A leucine on a loop beside a set of beta strands marks this site on ferrous iron transport protein A from Zhihengliuella. Together with nearby aliphatic side chains it forms a hydrophobic patch, bordered by charged residues.

Target sequence: MGEEQTNEGTPPGDVEWIVTVEEKYRAQIGDVTAALESAGLRVDRVLKTLGIVCGSAGGDCRVAFASIEGVASVDAERSIRIAPPDSDVQ

The starting design is a helical minibinder of 88 residues: SSEEFEEILKSLKRLIKLFKRAIKLYKIVDKEEKKEVLVEIIELFRRFRELFREFVKSSDSESSKKFKKEIKKEIKDMEKKIKKLLKQ

Folding the sequences together gives this model.
């Protein structure tokens, strides 16, 4: 059985976010990342050269993340699990 | 849902633009930075494919068919570009 996933940073109801930093703020991505963490983002990866911060947070966080200075866009990389897959065949 | 479909589609379009900018950046940076940018381009592509899988699950069949086809073409193009960069 190689089908079990370790959902360490993505509990049920959490969304994986892709946050794009404005190019002129790329040198300040550390500051933008810290602000995102303070707003509730559990940072998974920083693509510092591309100016992208990836992480997970609640689905309500889009507006908060989008309001941070230096954030160009916020996109959901959804892992939608409304119900456990093995609890219901329907 | 219609809202979920439109949000995922918007995100896919943004990521396509981001990928294209990443390819342009790759062309202008020095050798040391090219390696880092390539790793980041591959990671961006991986996340794009995950989002595309969610897009396929979220869409109704008829209105989304054109967009699915269009985005599959983008995926093939992205794969070809990454393969070329890996050969360098």
């Amino acid at each position: 059985m190689g089908e079990e996933q370790t959902n360490e940073g993505t509990p049920p109801g959490d969304v994986e976010w892709i946050v794009t930093v404005e190019e002129k703020y790329r040198a300040q991505i550390g500051d933008v990342t810290a602000a995102l963490e303070s707003a509730g983002l559990r940072v998974d990866r920083v693509l510092k050269t591309l100016g992208i911060v990836c992480g997970s947070a609640g689905g309500d966080c889009r507006v908060a993340f989008a309001s941070i200075e230096g954030v160009a866009s916020v996109d959901a990389e959804r892992s939608i699990r409304i119900a456990p897959p093995d609890s219901d065949v329907q | 849902s219609s809202e979920e479909f439109e949000e995922i589609l918007k995100s896919l379009k943004r990521l396509i633009k981001l990928f294209k900018r990443a390819i342009k950046l790759y062309k202008i940076v020095d050798k040391e930075e090219k390696k880092e940018v390539l790793v980041e381009i591959i990671e961006l592509f991986r996340r794009f494919r995950e989002l595309f899988r969610e897009f396929v699950k979220s869409s109704d069949s008829e209105s989304s068919k054109k967009f699915k086809k269009e985005i599959k073409k983008e995926i093939k193009d992205m794969e070809k570009k990454i393969k070329k960069l890996l050969k360098q």

All structures and binding outcomes here are computed, and none has been measured.

At the start, the binder's first helix lays Leu15, Leu18 and Ala22 against target Ile18, Thr20 and the loop leucine, Leu50, while its Ser11 and Arg14 engage target Asp75. On the second helix, binder Glu40 hydrogen-bonds to the backbone of the target's Lys48–Leu50 loop, and binder Glu43 and Arg47 form salt bridges with the strands. Each round makes one or more replacements in the incumbent, the best design so far, and is judged against it.

Round 1 makes E50R on the second helix, where the glutamate rests against target Glu77. Set against the incumbent, the variant is predicted to bind tighter, and E50R is carried forward. Arg50 only grazes Glu77, so the gain probably comes from exchanging a negative charge for a positive one beside an acidic part of the target.

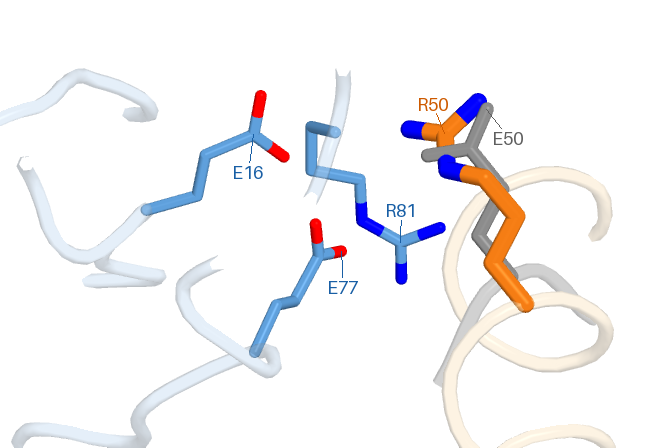
E50R near target Glu16, Glu77 and Arg81, with the old side chain in gray, the new one in orange and target residues in blue. The close-ups each come from a single predicted structure, whose polar contacts are dashed; only those that persist from model to model count as bonds in the text.

Round 2 tries E7G on the first helix, at a glutamate in light contact with target Arg62. Modelled binding drops, and the incumbent stays. Gly7 has no lasting contact with the target. The replacement removes a charge complementary to Arg62, and glycine also tends to loosen a helix; either could contribute.

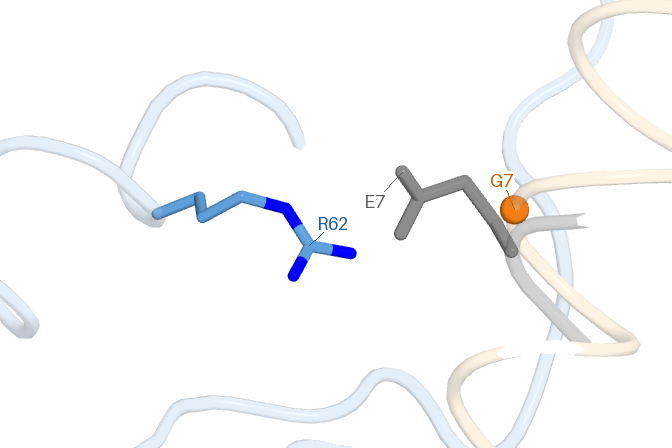
E7G shown with target Arg62.

Round 3 brings R14N to the first helix, where the arginine lies against target Ser73 and forms a salt bridge with Asp75. Think of it as a predicted downgrade to binding, so Arg14 stays. Asn14 still touches Asp75 and hydrogen-bonds to it, but in this incumbent a neutral amide apparently does not make up for the ion pair.

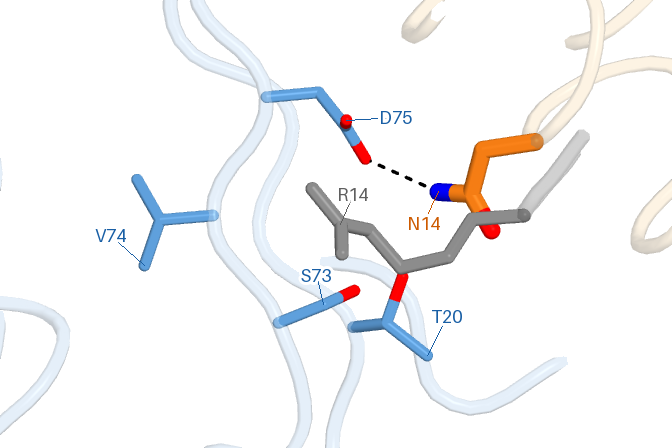
R14N beside target Thr20, Ser73, Val74 and Asp75.

Round 4 makes L51V, shortening a second-helix leucine that leans on target Glu77. The replacement makes the design bind far better in the prediction, and it joins E50R in the incumbent. Val51 also touches Glu77, while binder Arg14 loses its contact with target Ser73. A smaller side chain may let the helix settle more comfortably, though the contacts do not explain so large a gain.

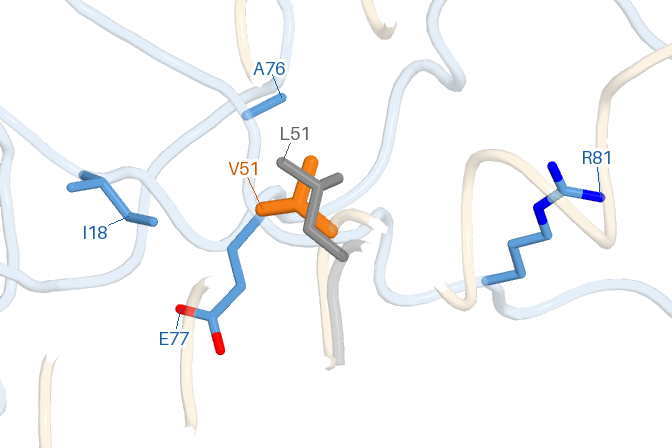
L51V among target Ile18, Ala76, Glu77 and Arg81.

Round 5 tests L18R at a first-helix leucine that sits against target Thr20. Once it is made, the predicted interaction is severely undermined, and Leu18 is retained. The variant cannot be placed reliably on the target, so its contacts are unknown. A long, charged side chain probably fits poorly at the edge of the hydrophobic patch.

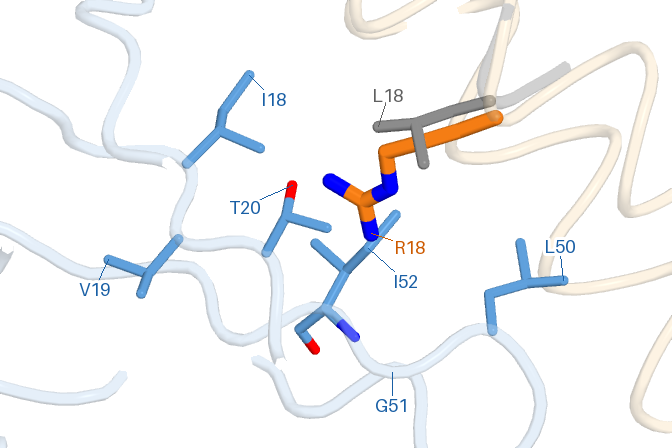
L18R laid onto the earlier design's pose, with target Ile18, Thr20, Leu50 and Ile52.

Round 6 combines L18R+L25I; binder Leu18 touches target Thr20, and binder Leu25 brushes Thr49 and Leu50 in the target loop. Compared with the incumbent, the variant is predicted to bind far more weakly and is dropped. Again no trustworthy pose emerges. L18R alone was enough for a large loss, so little can be learned about L25I.

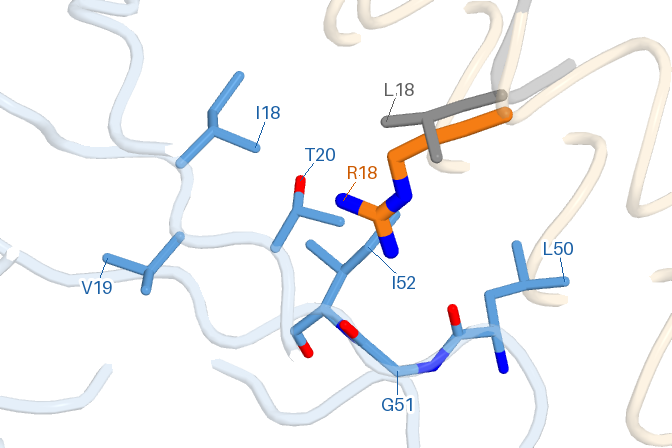
L18R from the double variant, overlaid on the earlier pose near target Ile18, Thr20, Leu50 and Ile52.

Round 7 returns to E7G, now in an incumbent whose Glu7 forms a salt bridge with target Arg62. Computed binding falls sharply, and the glutamate stays. Gly7 finds no steady partner, and binder Arg14 is no longer close to Arg62. The penalty exceeds that of round 2, plausibly because a formed salt bridge is lost this time.

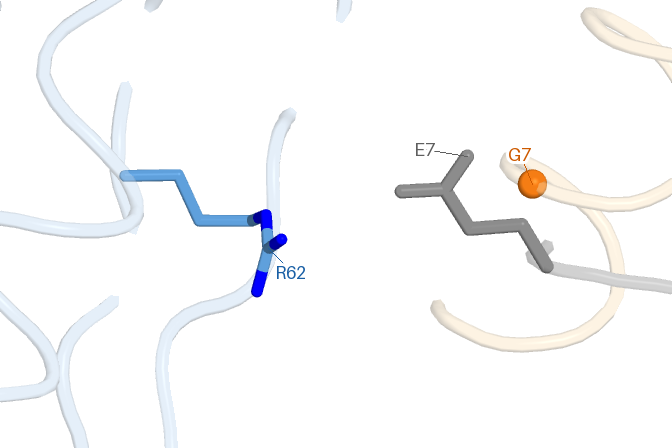
E7G and the neighboring target Arg62.

Round 8 makes V37A on the second helix, where the valine meets target Thr49. This counts as a downgrade to predicted binding and is not kept. Ala37 still reaches Thr49, and binder Leu25 and Ile41 gain contact with target Leu50, but binder Glu40 loses its hydrogen bond to Thr49. The valine's bulk may help hold the loop in position for that bond.

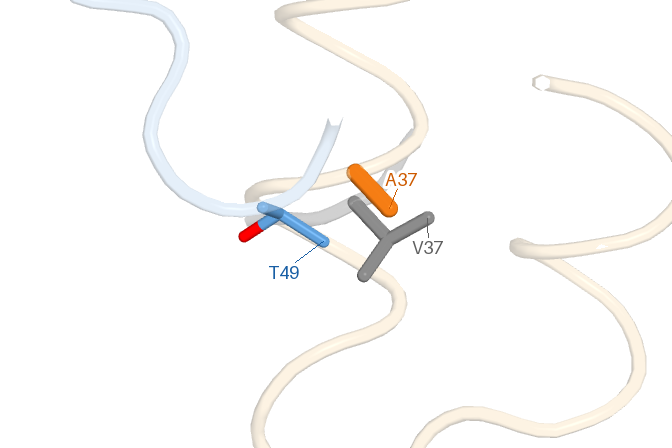
V37A next to target Thr49.

Round 9 introduces K87A on the third helix, at a lysine with no regular target contact. The design is predicted to bind essentially no differently, and the incumbent stands. Ala87 is equally uninvolved, as suits a position away from the interface.

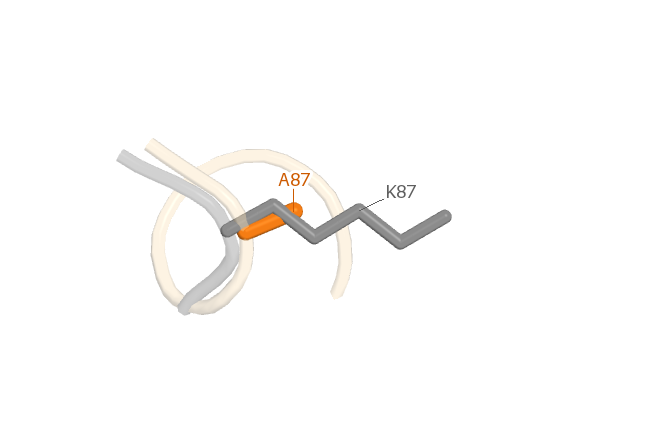
K87A with the old binder laid onto the new pose and no target residue near enough to draw.

Round 10 makes E43N+R47W on the second helix. Binder Glu43 pairs with target Arg45 and touches Leu47, while binder Arg47 forms salt bridges with target Asp44 and Glu77 and lies against Cys54. With both replacements in place, the modelled interaction is badly undermined, and neither is kept. No dependable pose is found. Losing complementary charges and adding a bulky ring are both plausible causes, and their shares cannot be separated.

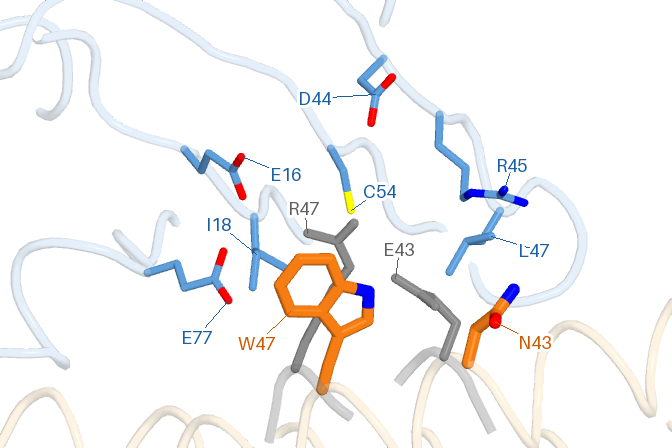
E43N+R47W with target Asp44, Arg45, Leu47, Cys54 and Glu77.

Round 11 tries R14P, where the arginine pairs with target Asp75 and sits near the like charge of target Arg62. Next to the incumbent, the variant is expected to bind far more weakly, and it is discarded. Its position on the target is uncertain. Proline lacks the backbone amide hydrogen that a helix needs, so it probably distorts the first helix besides removing the salt bridge.

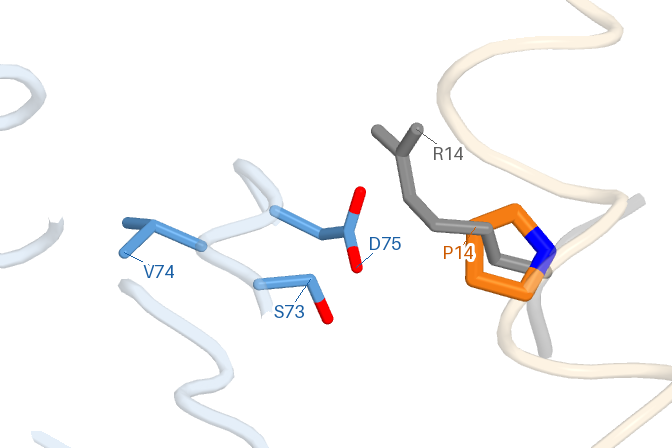
R14P laid onto the earlier design's pose, beside target Ser73, Val74 and Asp75.

Round 12 makes R47K at the arginine that spans target Asp44 and Glu77 and touches Cys54. Predicted binding holds about steady, so the incumbent keeps Arg47. Lys47 retains the Glu77 salt bridge and the Cys54 contact, gives up Asp44 and reaches target Ile18. A positive charge on a long aliphatic stem seems to be enough here.

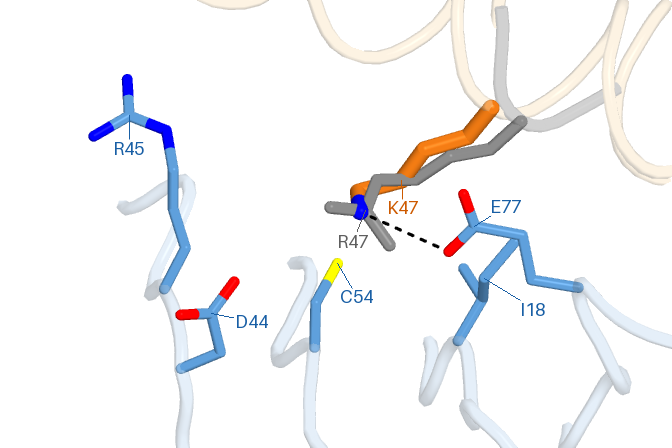
R47K among target Ile18, Asp44, Arg45, Cys54 and Glu77.

Round 13 applies the same exchange on the first helix, R14K, at the arginine bridging to target Asp75 near Arg62. It amounts to a large downgrade in computed binding and is not adopted. Lys14 keeps the salt bridge and hydrogen-bonds to target Ser73, but binder Ser11 loses its hold on Asp75. Binder Leu18 moves from target Thr20 to Ile52, and binder Arg50 pairs with target Glu16. Positive charge alone is evidently insufficient at position 14, though these contacts do not clearly account for the loss.

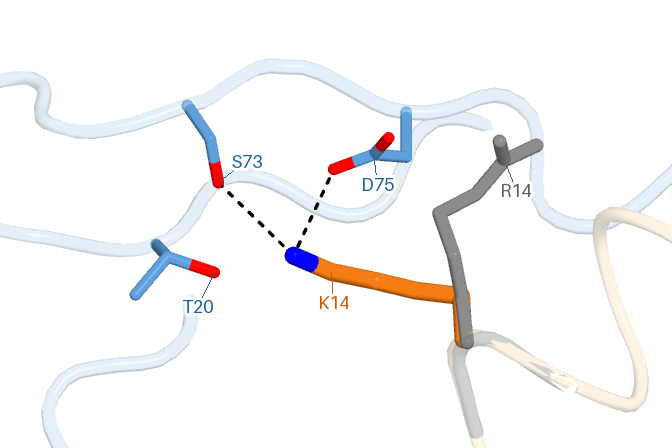
R14K near target Thr20, Ser73 and Asp75, with the old binder laid onto the new pose.

Round 14 tests S58V, at a second-helix serine with no persistent target contact. After the replacement, the predicted interaction is weakened, and Ser58 stays. Val58 makes no steady contact either, and the only other change is that binder Arg21 no longer sits near target Arg26. The contacts leave this result unexplained.

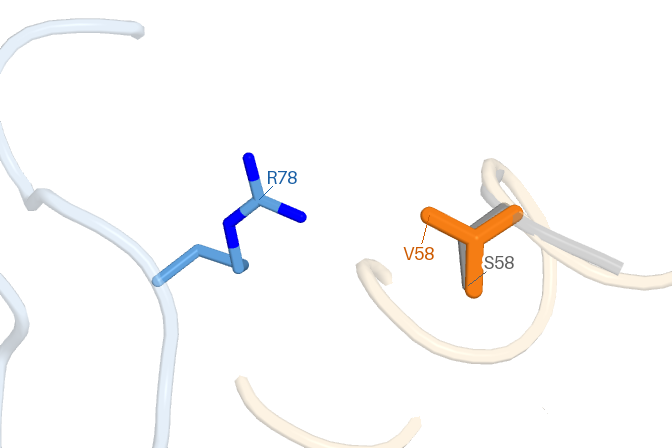
S58V and target Arg78, with the old binder superimposed on the new pose.

Round 15 combines I41Y+V51E; binder Ile41 skims target Leu50, and binder Val51 rests on target Glu77. Relative to the incumbent, the variant binds far more weakly in the model and is set aside. Tyr41 still only skims Leu50, but the pose shifts: binder Glu51, Glu7 and Ile8 meet target Arg78, and the links from binder Glu7 and Ser11 to target Arg62 and Asp75 break. Repulsion between Glu51 and target Glu77 is a reasonable suspect, although the tyrosine may contribute.

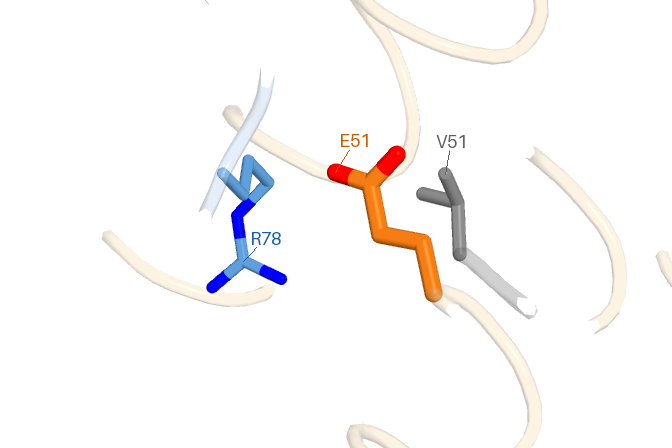
V51E beside target Arg78, with the old binder laid onto the new pose.

Round 16 makes R14N+E36Q. Binder Arg14 pairs with target Asp75 close to Arg62, and binder Glu36, on the second helix, touches target Thr49. Together the replacements make the design bind better in the prediction, and both are carried forward. Asn14 lies against Asp75, and Gln36 hardly reaches Thr49. Binder Ser11 leaves Asp75 to hydrogen-bond with the backbone of target Glu77, binder Leu18 gains target Ile52, and binder Glu7 loses its bridge to Arg62. R14N alone fared worse in round 3, before L51V, so the difference may lie in E36Q, the changed background or the combination.

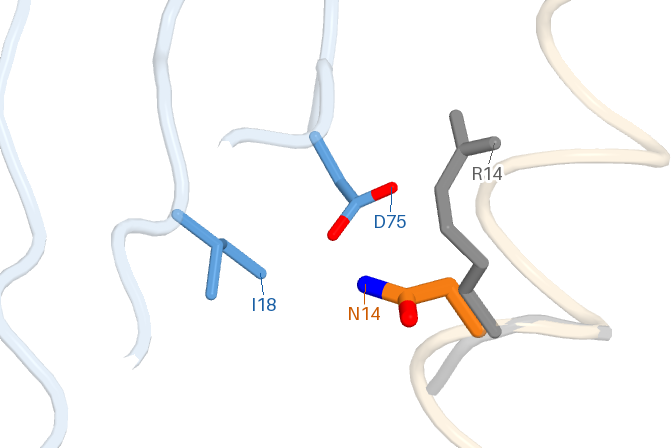
R14N near target Ile18 and Asp75, with the old binder overlaid on the new pose.

Round 17 tries E54S at a second-helix glutamate that lies along target Arg78 and forms a salt bridge with it. Once the serine is in, the computed interaction is greatly undermined, and Glu54 stays. Ser54 just grazes target Ser79, and the pose shifts. Binder Ser11 loses target Glu77, while binder Glu7, Asn14 and Leu44 gain interactions with target Arg62, Asp75 and Ile52, respectively. The bridge to Arg78 probably anchors this end of the interface.

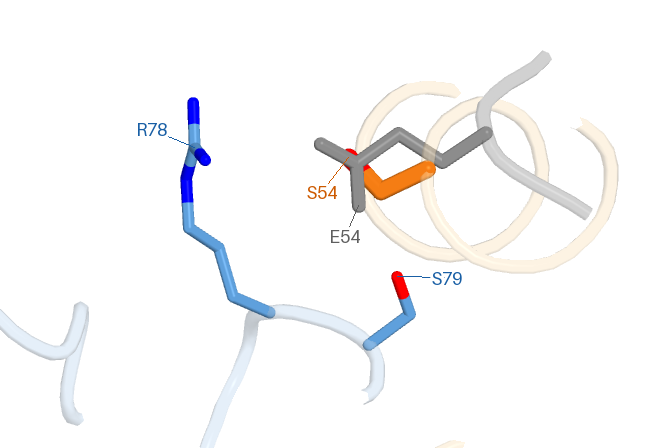
E54S with target Arg78 and Ser79.

Round 18 revisits L18R, now that the binder's leucine rests on target Ile52. Against the incumbent, the variant is predicted to bind far more weakly, and the leucine is kept. No reliable pose results. As before, the likely difficulty is burying a large, charged group against nonpolar side chains.

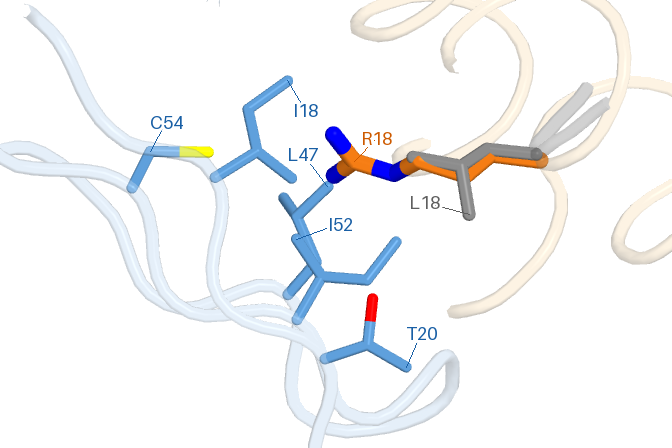
L18R laid onto the earlier design's pose, among target Ile18, Thr20, Leu47, Ile52 and Cys54.

The best design overall carries R14N+E36Q+E50R+L51V. It is predicted to bind far better than the starting design, and its interface is modelled with confidence.

Final sequence: SSEEFEEILKSLKNLIKLFKRAIKLYKIVDKEEKKQVLVEIIELFRRFRRVFREFVKSSDSESSKKFKKEIKKEIKDMEKKIKKLLKQ

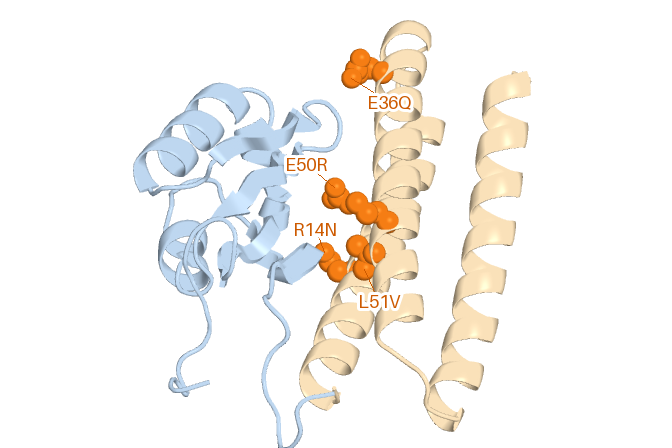
The whole final complex, with the target in pale blue, the binder in pale orange and the side chains that differ from the start as orange spheres.

The predictions favor a binder that covers the target's hydrophobic patch with aliphatic side chains. In the final design, binder Leu15 and Leu18 meet target Ile18 and Ile52, while binder Ala22, Leu25, Val37 and Leu44 gather around target Leu47, Thr49 and Leu50. Leucine is strongly preferred to arginine at binder position 18, and valine is preferred to alanine at 37. Binder Glu40 hydrogen-bonds to the target loop in both the first and final designs, though no round replaces it.

Around the patch, the predictions favor matching charges. Binder position 47 takes arginine or lysine toward target Glu77, and arginine at 50 ends up paired with target Glu16 and Glu77. Binder Glu54 suits target Arg78, and binder Glu43, replaced only alongside Arg47, pairs with target Arg45. Binder Glu7 finds a target arginine, first Arg62 and finally Arg81. At binder position 51, compact valine does much better than leucine. Position 14, facing target Asp75, depends on context: arginine beats lysine, and asparagine comes out ahead only in a design that also has Gln36 and Val51.

By these predictions, the things to avoid are glycine at binder position 7, proline at 14, arginine at 18, serine at 54 and, for unclear reasons, valine at 58. The pairs E43N+R47W and I41Y+V51E are also strongly disfavored, though neither loss can be assigned to a single replacement.